# Nanobody design against a DUF4287 domain

A lysine projected from one helix of the target, a DUF4287 domain-containing protein from Alphaproteobacteria, toward a cluster of nanobody side chains. Around it lay a largely nonpolar helical surface with acidic residues at the edges. All structures and binding outcomes here were computed, and none was measured.

Target sequence: MPLDLNYLPGIEKKTGKTTKDFVALAVAKGLGDPTIKPGVRIAWLKQDFGLGHGHAMFMAHAIRDALLEGN

Starting nanobody: QVQLVESGGGLVQAGGSLRLSCAASRSNFRILFMGWYRQAPGKQRELVADIASRHLIKYADSVKGRFTIARDNAKNTAYLQMNSLKPEDTAVYYCNALILSSSLRYLWGQGTQVTVSS

The predicted pose of the binder on its target:
Amino acid sequence: MPLDLNYLPGIEKKTGKTTKDFVALAVAKGLGDPTIKPGVRIAWLKQDFGLGHGHAMFMAHAIRDALLEGN
Amino acid sequence: QVQLVESGGGLVQAGGSLRLSCAASRSNFRILFMGWYRQAPGKQRELVADIASRHLIKYADSVKGRFTIARDNAKNTAYLQMNSLKPEDTAVYYCNALILSSSLRYLWGQGTQVTVSS
């Protein structure tokens, strides 16, 4: 399913961070391998950035999409 | 050593179009994002657009509907199509890439002048 980018303004307002920022943070945290289960990134986003479940699910999938598509 | 090679800038009349290109040299790394920032005299550098995939594209509000970013992964190249150019778009445009090899790195191009005359 395509990503619903309508989540982005709310996430950016809440956290001050873009998708690009979260991709960099995920790699720095050791969550950069595209085979990492989605639940691991979702939990990290909820715990460390206070995202709600819908926002965390969206951002986890956006991070994986960038990591898989990169190149 | 990877480099970003920029092209496509120049002088154009208001209402005109330009297409910027940014190509990364070949290497064993992954390009996670490519895009452009711009800086006008006396202003801070601002994001214009970036792209990770056809599903992950961001535009500055001031360029939405006029600029289109696209990426050709086979050529490690991004393109910025700039239509309906305004004098306010006059700036140096810098290609930027977030790449991953053994670590994350941000790369910057040397910058390309875009001048839009009234």

Numbering runs sequentially along each chain and follows no antibody scheme. Every replacement was made in the binder, and each design was built on, and compared with, the running best.

## The CDR loops across the helical face

S53R+H55V changed CDR2, where Ser53 hydrogen-bonded to target Asp65 and rested against Glu69, while His55 grazed target Leu3, Leu5 and Asp65. Adding the pair was predicted to make binding weaker. Both new residues made backbone hydrogen bonds with Asp65, Arg53 also reached target Leu68 and Gly70, and binder Arg30 gained a salt bridge to Glu69. Arginine may have fitted poorly in the serine's place, though neither replacement was isolated.

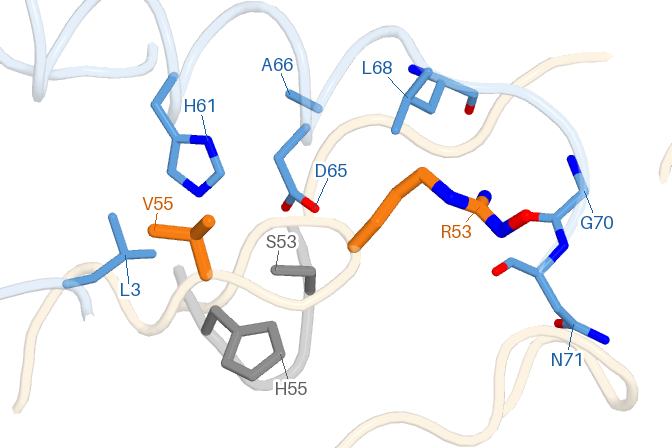
S53R+H55V near target Leu3, Asp65, Leu68 and Gly70, with old side chains gray, new ones orange and target residues blue. Here and below, any dashes link polar atoms that lie close in one sampled model; some don't hold up in repeat predictions, and the text doesn't count them.

S103G replaced a CDR3 serine that had no lasting target contact. Predicted binding under this replacement was preserved. Glycine made no contact either, suggesting that the side chain mattered little.

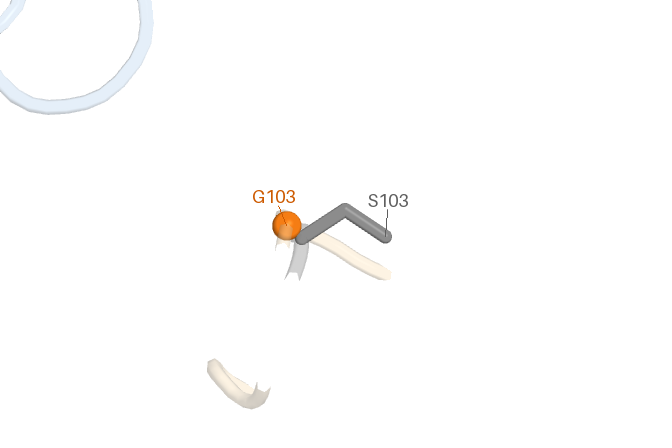
S103G, with no target residue close enough to draw.

R30V+S53R altered Ser53 again, along with CDR1's Arg30, which hydrogen-bonded to the backbone of target Leu67 and lay against Gly70. The binder's modelled grip loosened. Val30 lost touch with the target, Arg53 took over the Leu67 bond, and binder Arg54 paired with target Asp65. Both designs containing S53R had fared worse, casting suspicion on it, although losing Arg30 could also have contributed.

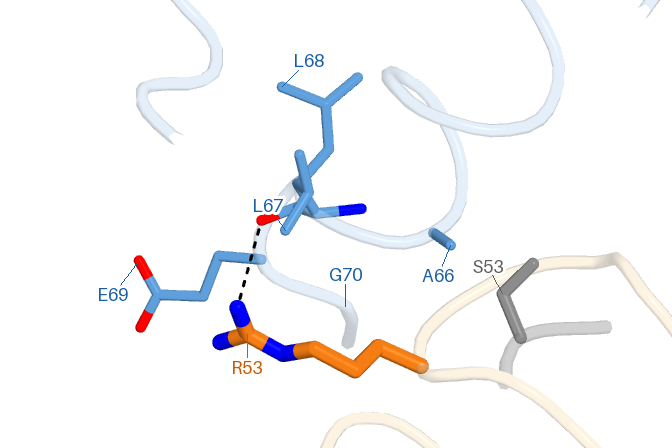
S53R near target Leu67, Glu69 and Gly70, with the old binder laid onto the new pose.

I31T+L32N made CDR1 more polar where Ile31 brushed target Gly70 and Leu32 sat against target Leu67. Predicted binding went down sharply. The model could no longer place the binder reliably. Losing the nonpolar contact between the leucines was a plausible cause, but the two replacements were not separated.

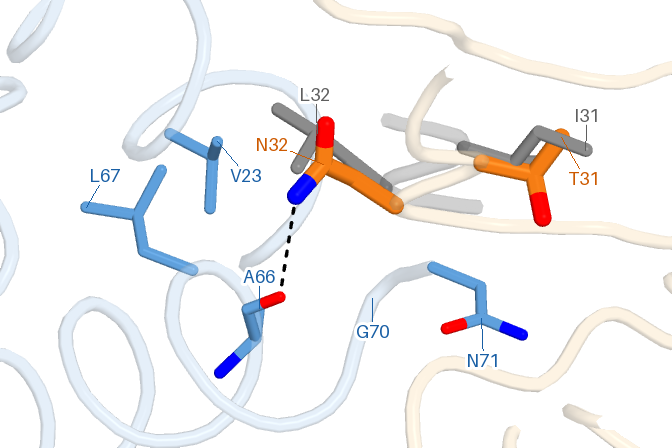
I31T+L32N near target Val23, Ala66, Leu67 and Gly70.

D50P replaced Asp50, at the base of CDR2, which only just reached target Lys20. Computed engagement was greatly reduced relative to the running best. No dependable pose emerged. Proline removes both the charge and a backbone hydrogen-bond donor, so it may have disturbed the strand supporting the loop.

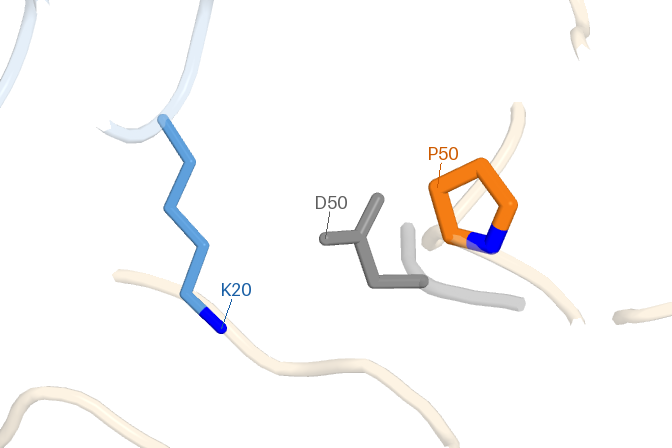
D50P near target Lys20, with the variant laid onto the earlier design's pose.

L104N+Y106W changed CDR3, where Leu104 covered target Ala24 and Val27 and Tyr106 leaned on target Lys20. In predicted binding, the running best held a large advantage. The variant's placement was uncertain. Asparagine may have suited the nonpolar patch poorly, or tryptophan may have crowded the lysine.

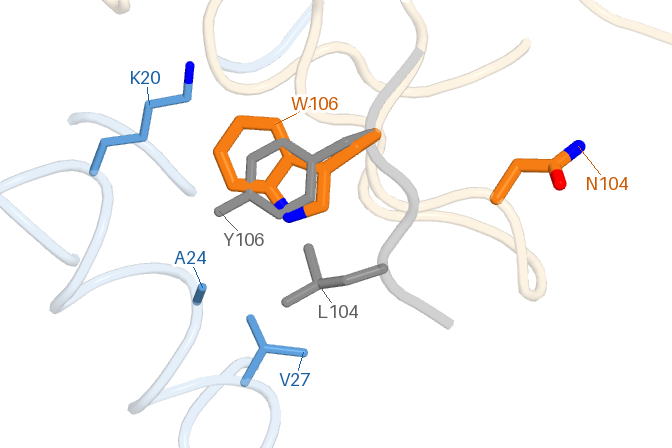
L104N+Y106W near target Lys20, Ala24 and Val27, with the variant laid onto the earlier design's pose.

L32F enlarged the CDR1 residue resting on target Leu67. Adding it was expected to make binding essentially no different. The ring kept that contact and spread to target Val23, Val27 and Gly70. The patch apparently had room for a larger hydrophobe without rewarding it, and the starting nanobody remained the running best.

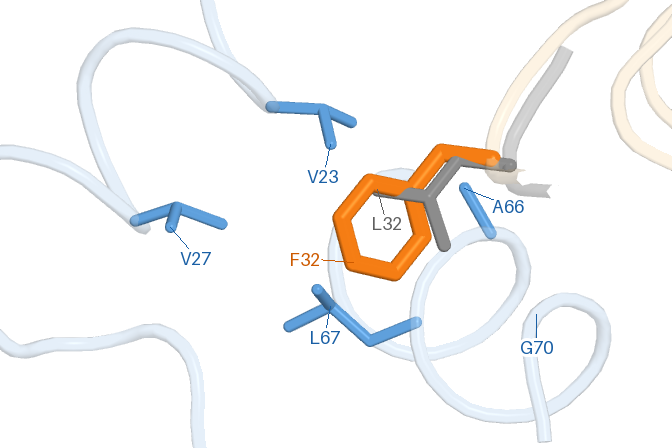
L32F among target Val23, Val27, Leu67 and Gly70.

## The CDR2 rim and the Lys20 pocket

I57T replaced a CDR2 isoleucine that skimmed target Leu5. Predicted binding under I57T was improved, and it was carried forward. Threonine touched Leu5 just as lightly, so the contacts did not explain the gain.

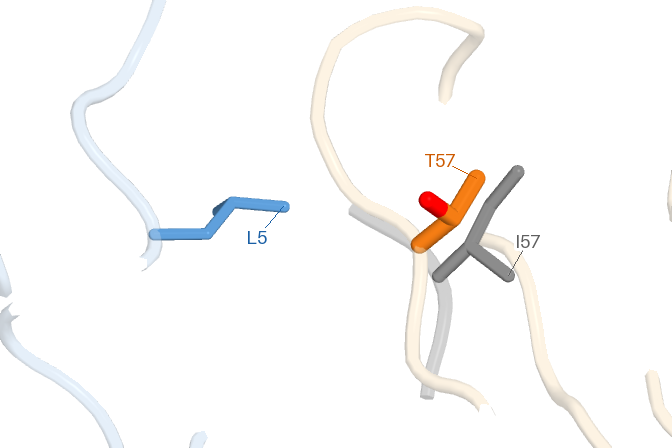
I57T beside target Leu5.

Y106E replaced a tyrosine that, in the running best, only brushed target Lys20 and Ala24. The modelled grip tightened, and the replacement was kept. Glu106 formed a salt bridge with Lys20, while one that binder Asp50 had been making in the running best disappeared. The glutamate was probably a better-placed partner for the lysine's positive charge.

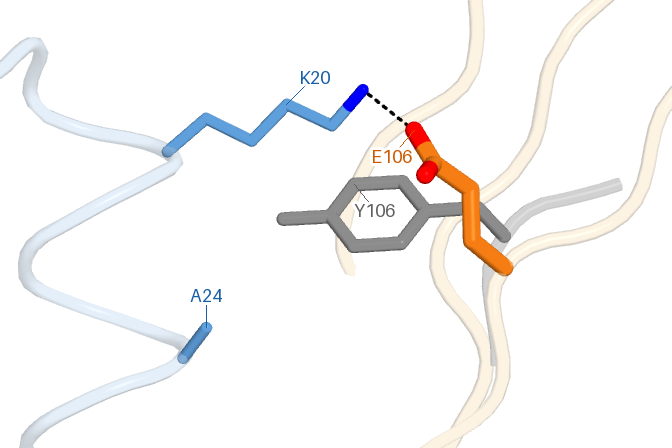
Y106E beside target Lys20 and Ala24.

H55R+N96S replaced His55, which grazed target Leu3 and Leu5, and Asn96, which hydrogen-bonded to target Lys20. Predicted binding stayed about level, and the pair was not kept. Arg55 formed a salt bridge with target Asp65, while the shorter Ser96 hardly reached Lys20. A gain and a loss may have cancelled, or both may have been minor.

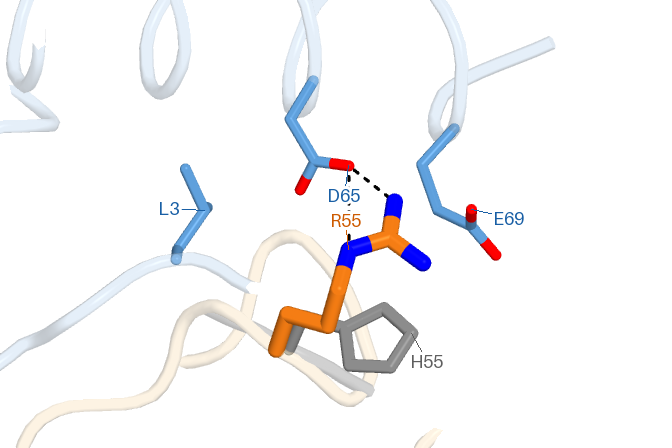
H55R near target Leu3, Asp65 and Glu69.

## CDR3 along Ala24 and Val27

S103G was tried on the updated running best, where Ser103 still made no stable contact. Computed engagement was comparable. Gly103 also stayed clear of the target, consistent with the earlier result.

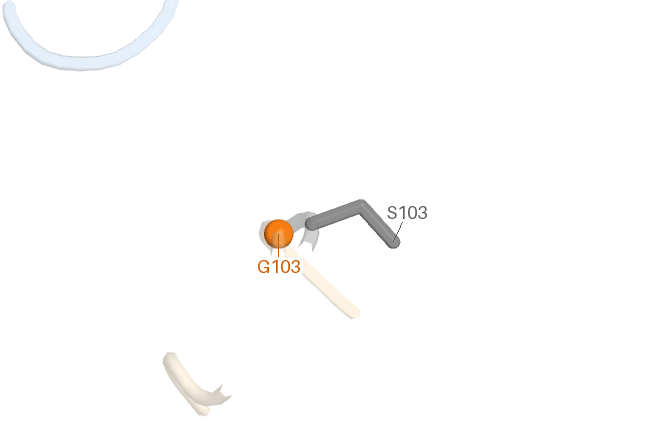
S103G, with no target residue within drawing range.

S103G+L104T combined that replacement with one at Leu104, which by then rested on target Ala24 alone. In predicted binding the advantage went to the variant, and both replacements were kept. Thr104 covered Ala24 and Val27, Gly103 brushed Val27, and binder Leu100 settled on it too. Elsewhere, binder Arg30 left target Gly70, and binder Asn73 traded its hydrogen bond with target Glu69 for contact with Asn71.

Because S103G alone had been neutral, the gain pointed to L104T, possibly helped by the flexible glycine. Threonine's methyl group may have suited this shallow patch, something the asparagine tried earlier could not offer.

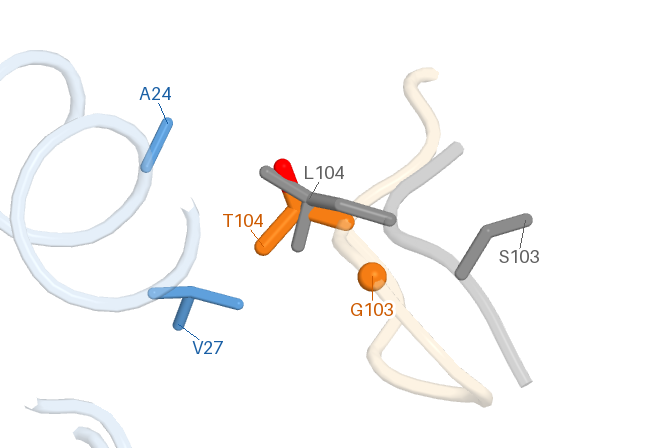
S103G+L104T beside target Ala24 and Val27.

## The periphery and the Asp65 edge

F29S+I99T replaced hydrophobic residues in CDR1 and CDR3, neither in steady contact with the target. Adding the pair was predicted to leave binding much the same. The polar substitutes also stayed off the target, which probably explained the tolerance.

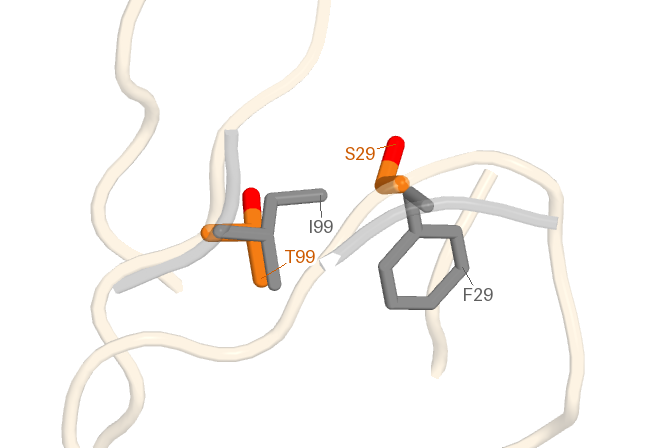
F29S+I99T, with no target residue near enough to show.

N28I replaced a CDR1 asparagine outside the interface. Predicted binding was preserved. Ile28 found no partner, and binder Asn73 lost its contact with target Asn71 at no evident cost.

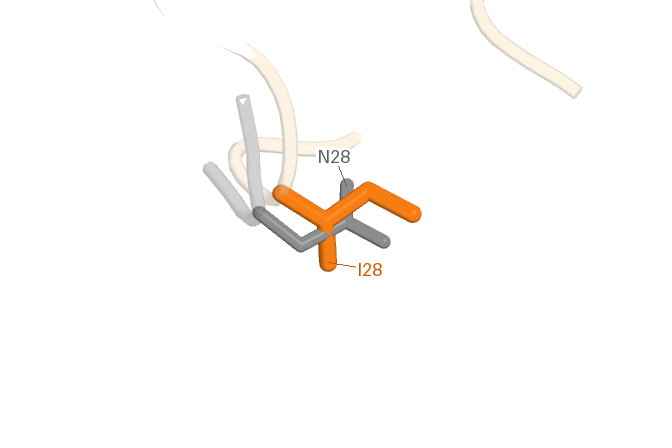
N28I, with no target residue close enough to draw.

N28I+S101G changed Asn28 together with CDR3's Ser101, which also lacked a lasting contact. The modelled grip stayed roughly as it was. Neither new residue engaged the target, and any added flexibility seemed unimportant.

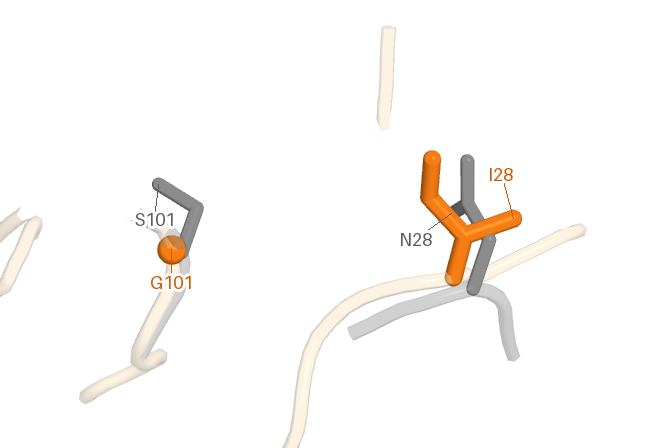
N28I+S101G, with no target residue within drawing range.

R54T replaced a CDR2 arginine that made no steady target contact. Predicted binding went down steeply. Thr54 hydrogen-bonded to target Asp65 and touched Leu68, while binder Arg30, Ser53 and His55 made new bonds to the target backbone at Leu68 or Asn71. However, Ser53 lost its bond to Asp65, binder Phe33 left target Thr19, and binder Ala52 left target Ala66.

The binder appeared to have shifted toward the target's C-terminus at the expense of central packing. Arg54 may have helped to shape the loop, or supplied a useful positive charge near the acidic edge.

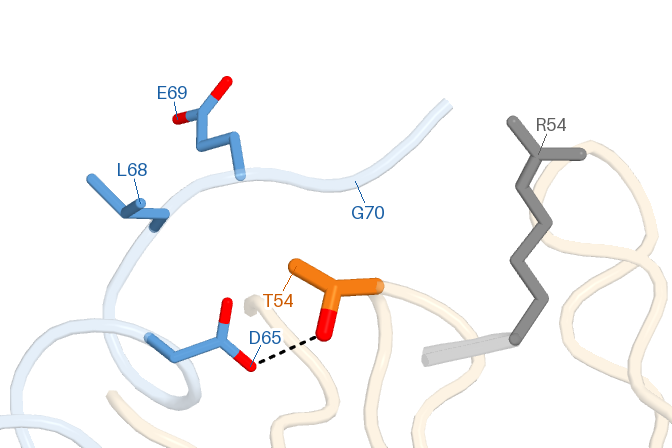
R54T near target Asp65, Leu68 and Glu69, with the old binder laid onto the new pose.

N28I+S102G replaced Asn28 and CDR3's Ser102, both without stable contacts. Computed engagement was comparable to the running best. Ile28 remained clear, and Gly102 merely grazed target Val27, presumably too lightly to matter.

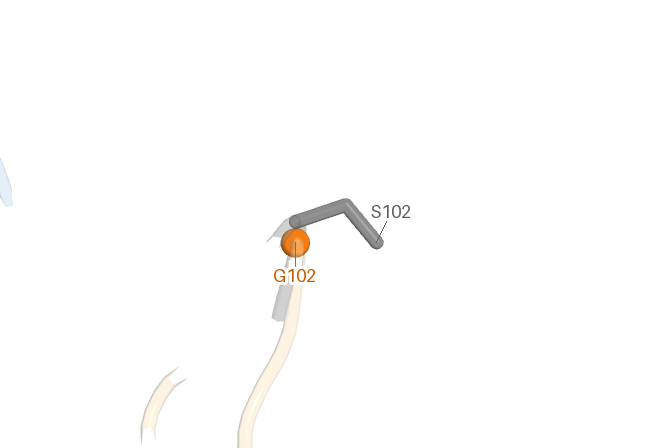
S102G, with no target residue near enough to show.

I99T alone replaced Ile99, which sat away from the target. Against the running best, predicted binding was about a tie. Thr99 made no contact, agreeing with its tolerance alongside F29S.

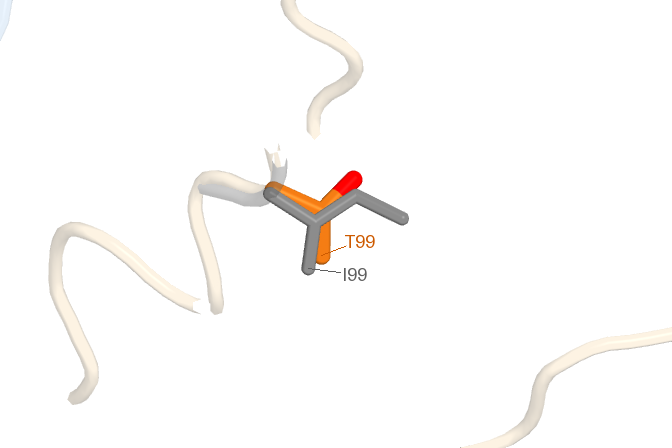
I99T, with no target residue close enough to draw.

H55G removed a side chain that lightly touched target Pro2, Leu3 and Leu5. Adding it was expected to make little difference to binding. Gly55 made no contact, and binder Leu56 left target Ala62. Binder Ser53 exchanged its Asp65 bond for bonds to the target backbone at Ala66 and Leu68, which may have compensated.

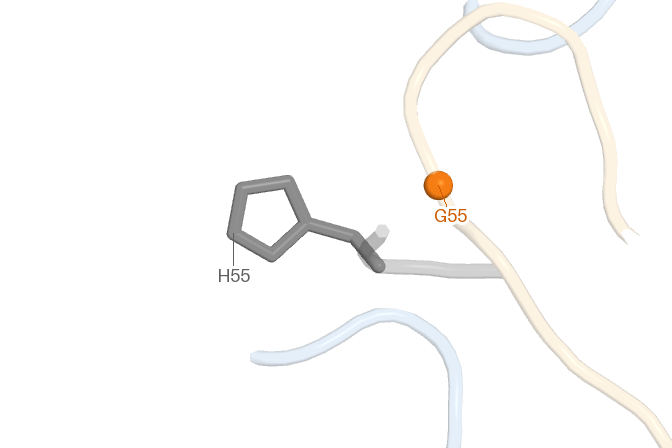
H55G, with the old binder laid onto the new pose and no target residue within drawing range.

## The whole interface

The best design overall carried I57T+S103G+L104T+Y106E. It was predicted to bind far better than the starting nanobody, and its interface was modelled with confidence.

Final nanobody: QVQLVESGGGLVQAGGSLRLSCAASRSNFRILFMGWYRQAPGKQRELVADIASRHLTKYADSVKGRFTIARDNAKNTAYLQMNSLKPEDTAVYYCNALILSSGTRELWGQGTQVTVSS

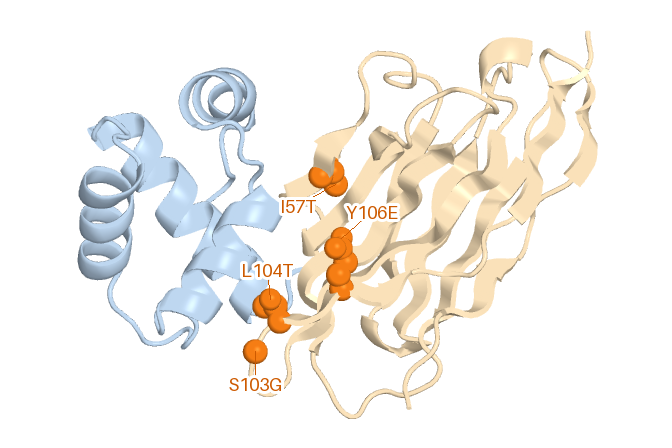
The final complex, with the target pale blue, the binder pale orange and side chains that differ from the start as orange spheres.

## What the target wanted

The predictions favored polar partners around the charged tip of target Lys20. Binder Glu106 supplied a salt bridge and Tyr37 and Asn96 hydrogen bonds, while Phe33 and Leu98 packed against the side chain.

On the surrounding surface they favored nonpolar contact. Binder Phe33 covered target Thr19, Val23 and Ala66, Ala52 met Ala66, and Leu56 rested on Leu3, Thr19 and Ala62. Leucine or phenylalanine at binder position 32 suited target Leu67. Target Ala24 and Val27 suited a compact threonine at 104, preceded by glycine, with binder Leu100 nearby.

At the edges, the favored design kept binder Ser53 on target Asp65, Lys58 on Glu12 and Arg30 on the Leu67 backbone, although Lys58, like Phe33 and Leu56, was never varied. Threonine was preferred at binder position 57 for unclear reasons, and positions 28, 29, 99, 101 and 102 tolerated the replacements tried.

The predictions argued against D50P and R54T, and against the pairs I31T+L32N, L104N+Y106W and both containing S53R. New hydrogen bonds at the rim did not appear to make up for lost packing at the center.